# Redesigning a nanobody against the Doc toxin

An arginine sits on a strand of Doc, the death on curing toxin from Methylovulum miyakonense, placing a positive charge beside a patch of nonpolar side chains. The starting nanobody was modelled against this surface. Every structure and binding effect described here comes from computation, not measurement.

Target sequence: MVNKIYLAQIYFTDLSAYKIRPILVIKELDNDCICLQLTSQYRDNRIKLTNDDLIDGILKTDSLIIVPKNFTLHKTVLKRYIGEIKREKAVDIYKNFCKEIGCNK

Starting nanobody: QVQLQESGGGLVQPGGSLRLSCAASGSISSFLALGWYRQAPGKQREQVATIFRNGNLYYADSVKGRFTISRDNAKNTVYLQMNSLKPEDTAVYYCNAFSDYSRDLDDDSWGQGTQVTVSS

Folding the sequences together gives this model.
């Protein structure tokens, strides 16, 4: 699951509705995974992701990866595989994530 | 709206083969992804195989090496070659066409399904 992009069903806390969100898995756990969100909204300090960064799948449009914001999802809410990022891009994302949380020592 | 119609399902013995076809009423070349999902009774629908517009392929781990997805844009048709079939492959198989990552799965184009039954 690591370095793969999925569409995930994200339910509101009252389970009244859900949203579909593209997410990148950065760590696999037993029943869960740690994920980063993809977005089309430009902001400074967001990591650009394009189709040239994929080894598999396709993005409809250029995207950005939000760091260090992350979240844990149960594996069952990952509903559709949509791609996998290249190793070089994954290293770049991990370096930025570690920089933002202060773990590069 | 593109309409999708599956064919080629049926009853087959374990180890056998089937080829599913999905005929579209219009052009399939503009979708981001075309593919097959399956649903067994009492289970969630699962992504089986996907062919992306750029030619990249996805297969579920349970079917890798046994199933092959392909398409013919001139005929507006998607195929699923299923080899070495197992009882666990028994399900209704749905053709799917996908164009927008931010939308609900129900907003995709779906076929009505074709039954595949693998039993001795």

Numbering runs sequentially along each chain, without an antibody scheme. The arginine is Doc's Arg80, and the patch includes Leu7, Ile58, Tyr81 and Ile82. Each trial changed the best nanobody so far, called the baseline.

Trial 1. L32S and Y58E replaced a CDR1 leucine resting on Doc's Lys60 and a CDR2 tyrosine lying against Doc's Tyr81. The variant was expected to bind far more weakly than the baseline and was dropped. It could not be placed reliably on Doc. Lost nonpolar contact is a plausible cause, at either position or both.

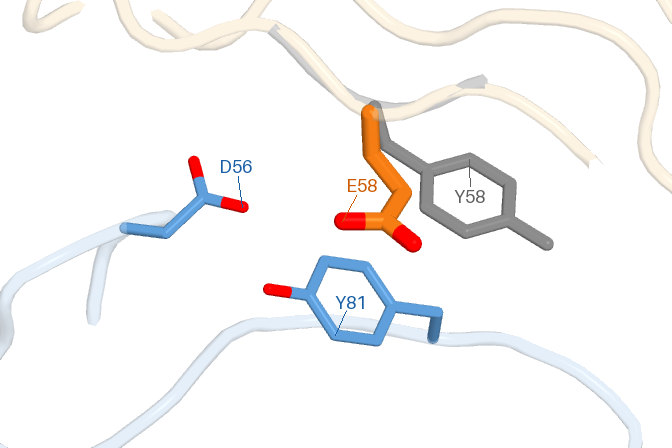
Y58E laid onto the earlier pose, with the old side chain gray, the new one orange, and Doc's Asp56 and Tyr81 blue. These views use one predicted model apiece and draw its polar contacts as dashes; the discussion ignores those that don't recur across predictions.

Trial 2. D104N removed the charge from a CDR3 aspartate that touched and hydrogen-bonded to Doc's Tyr18. Predicted affinity was neither raised nor lowered, and the baseline stood. Asparagine kept both interactions, suggesting that they needed no charge.

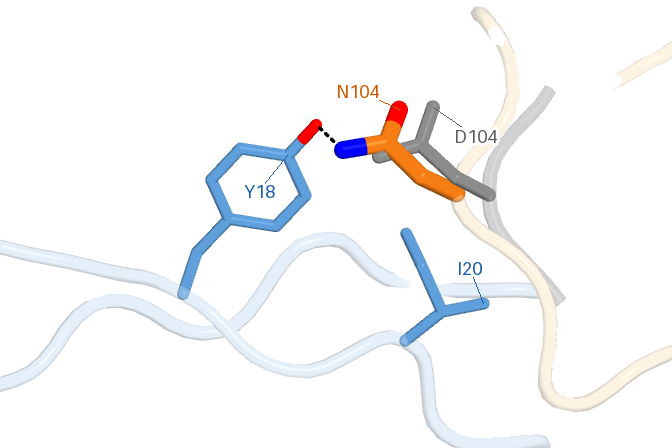
D104N beside Doc's Tyr18 and Ile20.

Trial 3. F52W and L57P altered CDR2, where Phe52 covered Doc's Gly57, Ile58, Tyr81 and Ile82, and the binder's Leu57 grazed Doc's Asp56. The computed effect was neutral, and neither was kept. Tryptophan covered the same residues, so a larger ring apparently fitted, although the binder's Asn54 and Asn56 lost their hydrogen bonds to Doc's Gly57 backbone.

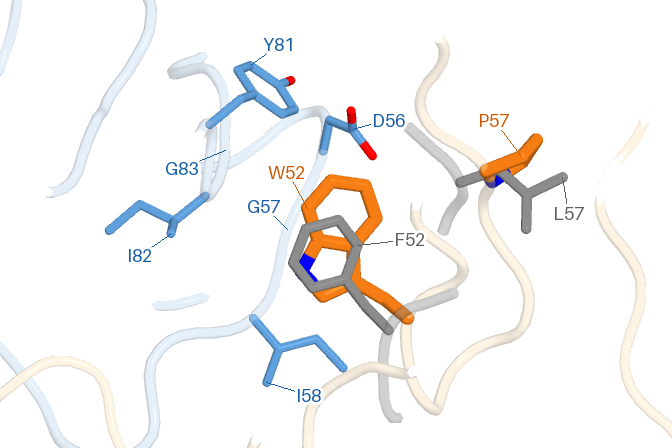
F52W and L57P with Doc's Asp56, Gly57, Ile58, Tyr81 and Ile82.

Trial 4. F52Y added a hydroxyl to that same phenylalanine, while S102M replaced a CDR3 serine with no lasting target contact. This binder was predicted to underperform the baseline and was set aside. Its placement was uncertain. A hydroxyl may suit the nonpolar patch poorly, but the methionine could also be responsible.

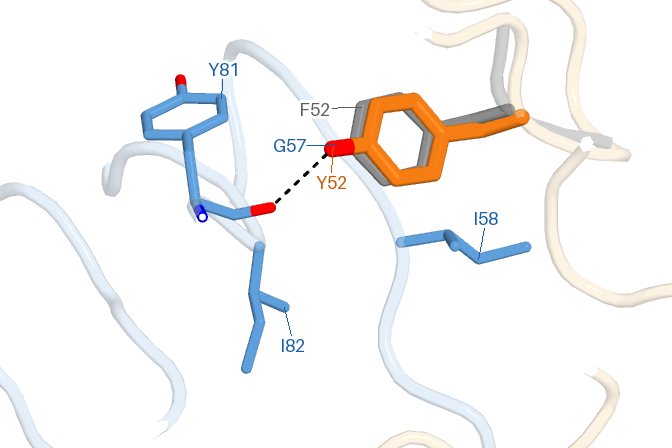
F52Y with Doc's Gly57, Ile58, Tyr81 and Ile82.

Trial 5. L105E put an acid in place of a CDR3 leucine that leaned on Doc's Lys79. Carrying it, the nanobody was modelled to bind like the baseline, which stayed. Glu105 only brushed Doc's Ile20. The binder's Asn96 gained a hydrogen bond to Doc's Arg80 while Tyr101 lost one to Doc's Ile58, so gains and losses may have cancelled.

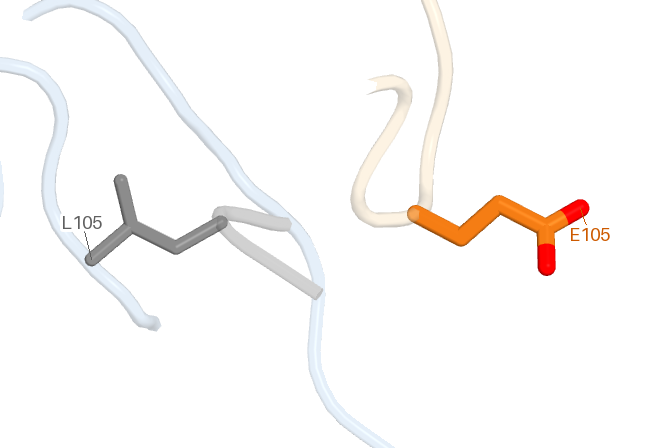
L105E, with the old binder laid onto the new pose.

Trial 6. N56R changed a CDR2 asparagine that touched Doc's Asp56 and bonded to its Gly57 backbone, and F98D changed a CDR3 ring lying against Doc's Leu7 and Arg80. The variant was expected to bind far more strongly and became the baseline. Asp98 formed a salt bridge with Doc's Arg80, and Arg56 hydrogen-bonded to Doc's backbone at Leu54 as well as Gly57. Each new charge sat by an opposite one, which probably helped, though their shares cannot be separated.

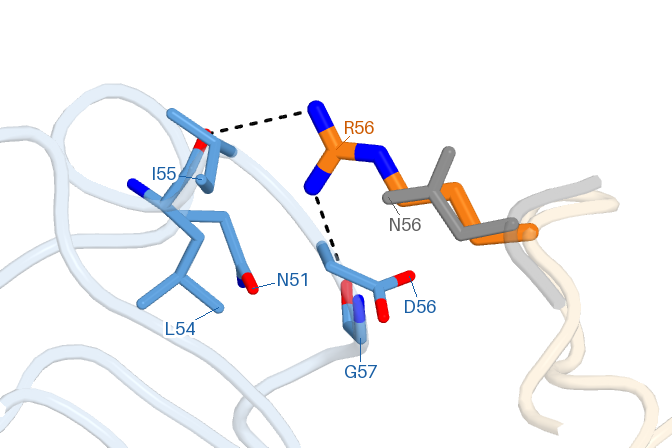
N56R near Doc's Leu54, Asp56 and Gly57.

Trial 7. F52Q and Y58S replaced the CDR2 rings that met Doc's Tyr81 and its surrounding patch. Predicted affinity fell sharply, and both were discarded. No dependable arrangement emerged, perhaps because smaller, polar side chains could not cover that greasy surface.

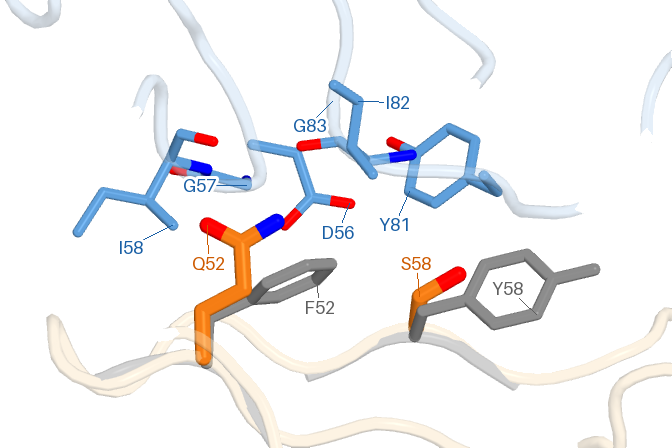
F52Q and Y58S laid onto the earlier pose, near Doc's Ile58, Tyr81 and Ile82.

Trial 8. L32I swapped the leucine, by then touching Doc's Ile58 and Lys60, for its isomer. The computed verdict was unfavorable, so leucine stayed. Isoleucine reached the same residues, but the binder's Asn96 lost its bond to Doc's Arg80, and Asp104 its packing against Doc's Tyr18. The local contacts do not explain the decline.

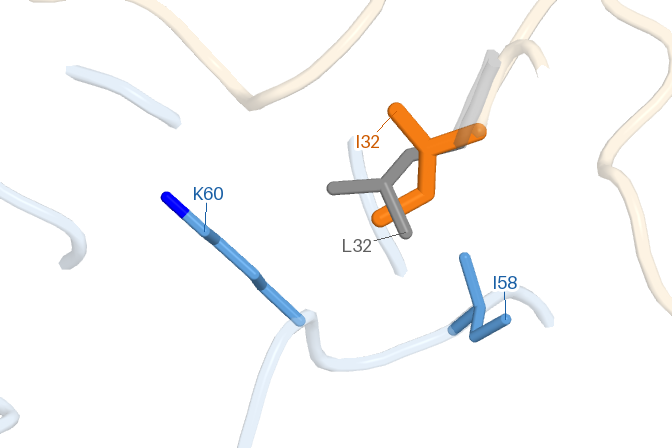
L32I beside Doc's Ile58 and Lys60.

Trial 9. N96W and R103Y put rings into CDR3, where Asn96 hydrogen-bonded to Doc's Arg80 and the binder's Arg103 skimmed Doc's Ile20. This binder fell far short of the baseline in prediction and was dropped. Its position on Doc was unresolved. Tryptophan may have crowded Arg80, though neither change was tested alone.

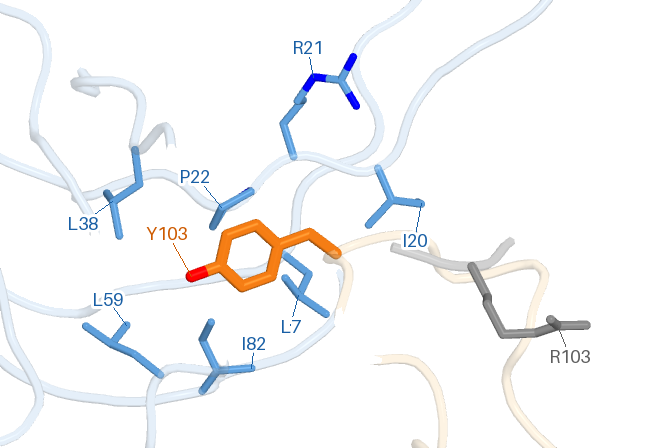
R103Y laid onto the earlier pose, near Doc's Ile20, Arg21 and Pro22.

Trial 10. F52N replaced the ring over Doc's nonpolar patch, and R56N reverted the arginine bonded to Doc's Leu54 and Gly57. Carrying both, the nanobody was predicted to bind far worse, and the baseline held. No trustworthy complex was obtained. A polar residue at 52 again looked costly, although the reversion may have contributed.

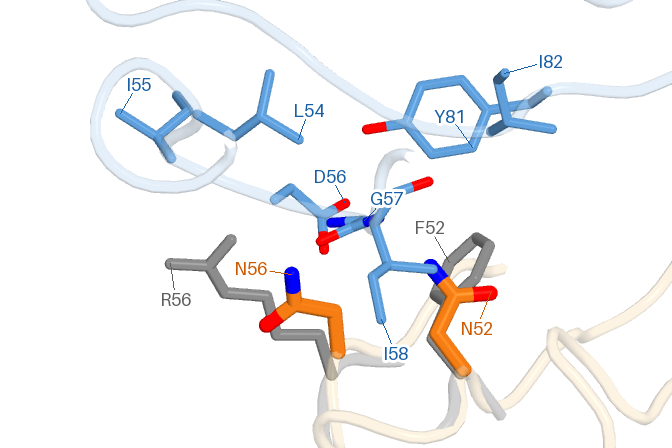
F52N and R56N laid onto the earlier pose, near Doc's Leu54, Gly57 and Tyr81.

Trial 11. L32M, Y58Q and Y101R spanned all three CDRs. Leu32 had contacted Doc's Ile58 and Lys60, Tyr58 Doc's Tyr81, and Tyr101 Doc's Leu7, Ile58, Leu59 and Ile82. The variant was expected to bind much more weakly and was not kept. It could not be positioned with confidence. A charge facing nonpolar residues is one suspect, and losing Tyr58 is another.

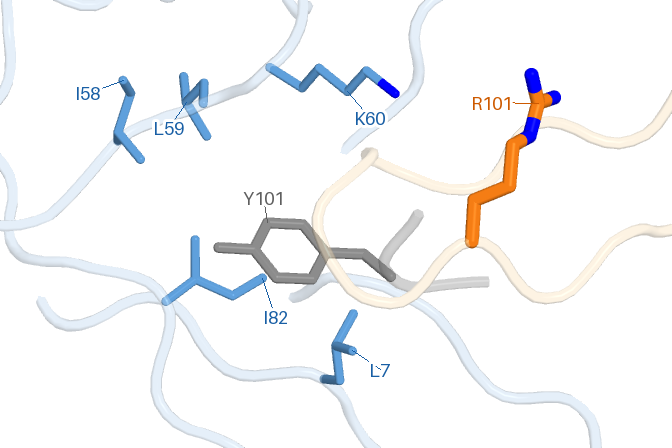
Y101R with Doc's Leu7, Ile58, Leu59, Lys60 and Ile82.

Trial 12. L57I reshaped the CDR2 leucine that grazed Doc's Asp56. Modelled affinity stayed about level, and the baseline was retained. Isoleucine made equally little contact, as might be expected at the edge of an interface.

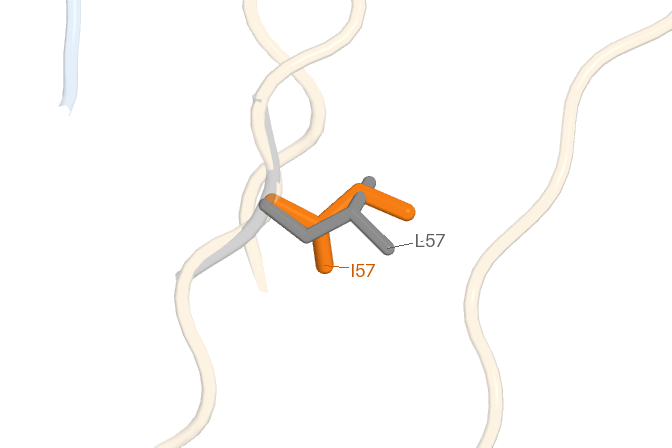
The binder's L57I change.

Trial 13. L105E again replaced the leucine against Doc's Lys79, this time alongside the binder's Arg56 and Asp98. The computed effect was favorable, and the change joined the baseline. Glu105 itself scarcely reached Doc's Ile20, but its neighbors rearranged. Asp100 regained a salt bridge to Doc's Lys60, Ser102 bonded to Doc's Arg21, and the Arg103 backbone paired with that of Doc's Ile20, while hydrogen bonds to Doc's Ile58 and Tyr18 disappeared. Given trial 5, the benefit was probably indirect and dependent on the surrounding sequence.

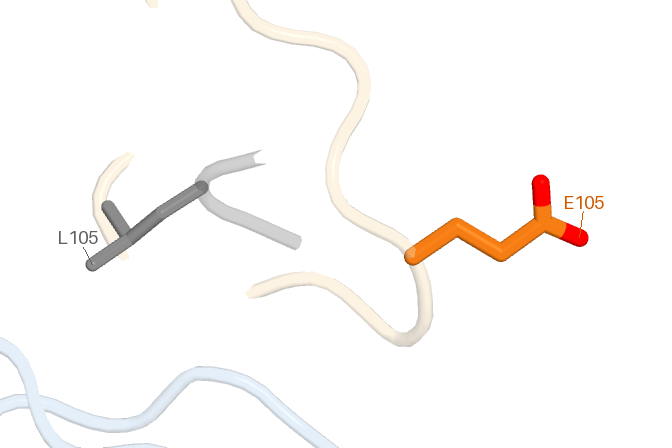
L105E, with the preceding binder laid onto the new pose.

Trial 14. R56H, D104N and D108S changed the arginine bonded to Doc's Leu54 and Gly57, plus CDR3 aspartates then salt-bridged to Doc's Arg21 and Arg80, respectively. This binder was predicted to outperform the baseline and replaced it. His56 kept the bond to Doc's Gly57, Asn104 made only glancing contact, and Ser108 had no steady partner. Glu105 now bridged to Doc's Arg80, and Tyr101 recovered its bond to Doc's Ile58. These gains may have outweighed the lost bonds to Doc's Ile20 and Arg21, but no single change can be credited.

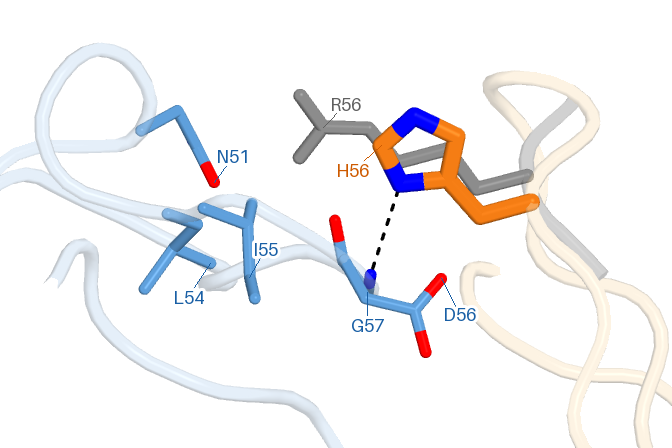
R56H near Doc's Leu54, Asp56 and Gly57.

Trial 15. D100Y and R103G replaced a CDR3 aspartate resting on Doc's Lys60 and an arginine skimming Doc's Ile20. Carrying both, the nanobody was modelled to bind better and became the baseline. Tyr100 nestled against Doc's Leu7, Ile58, Leu59, Lys60 and Ile82 and hydrogen-bonded to the Ile58 backbone, largely taking over from Tyr101, which now reached Doc's Ile20 and Pro22. Broader nonpolar coverage is a likely reason, although Gly103, itself hardly in contact, may have helped the loop bend.

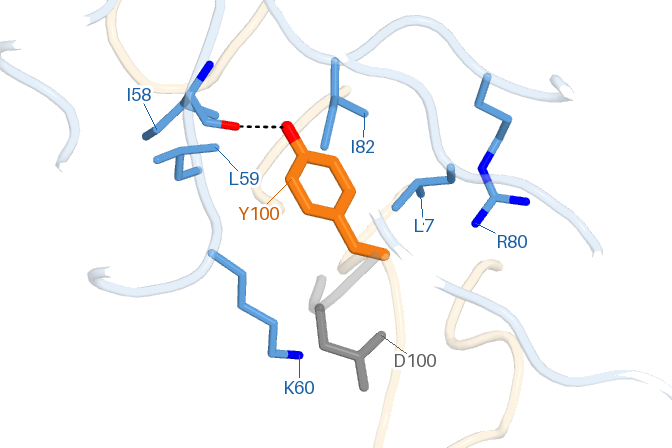
D100Y among Doc's Leu7, Ile58, Leu59, Lys60, Arg80 and Ile82, with the old binder laid onto the new pose.

Trial 16. L57F put a ring where leucine grazed Doc's Asp56. Binding was expected to be on par with the baseline, so leucine remained. Phenylalanine also made only faint contact, again suggesting a peripheral position.

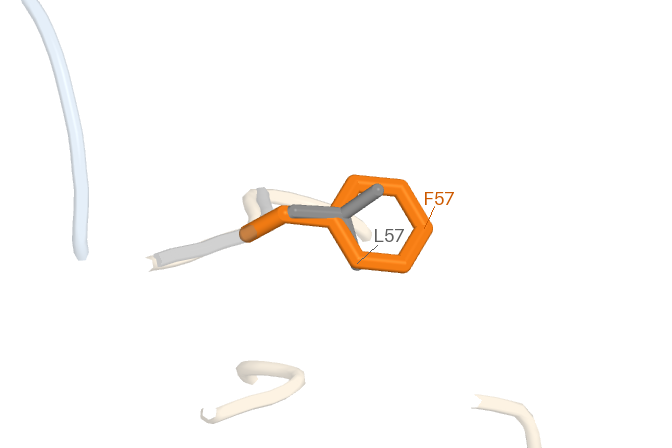
The binder's L57F change.

The best design came from trial 15 and was predicted to bind far better than the start, with a confidently modelled interface. It carried N56H, F98D, D100Y, R103G, D104N, L105E and D108S.

Final nanobody: QVQLQESGGGLVQPGGSLRLSCAASGSISSFLALGWYRQAPGKQREQVATIFRNGHLYYADSVKGRFTISRDNAKNTVYLQMNSLKPEDTAVYYCNADSYYSGNEDDSSWGQGTQVTVSS

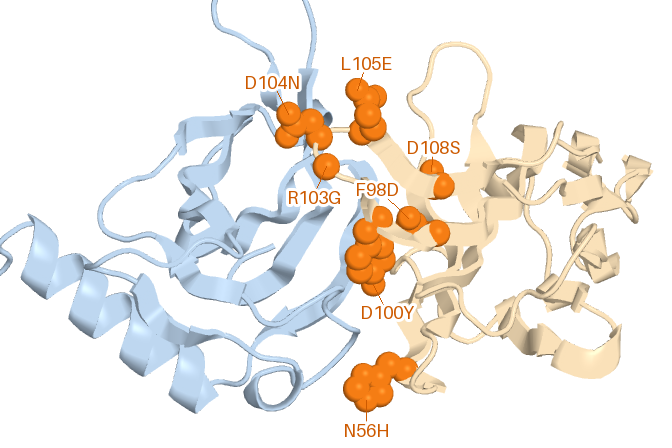
The final complex, with Doc pale blue, the nanobody pale orange, and side chains that differ from the start as orange spheres.

Against Doc, the predictions favored aromatic cover for the nonpolar surface, supplied by the binder's Phe52, Tyr58, Tyr100 and Tyr101, with leucine preferred over isoleucine at 32. They favored acids around Doc's Arg80, which ended up paired with the binder's Asp98 and Asp106. Hydrogen-bonding side chains at binder positions 54 and 56 held Doc's Gly57 backbone, while Asn104 bonded to Doc's Ile20 and Arg21. Binder position 57 offered little to gain. The changes to avoid appeared to be polar replacements at 52 and 58, a positive charge at 101 and bulk at 96, although each was tried only alongside other changes.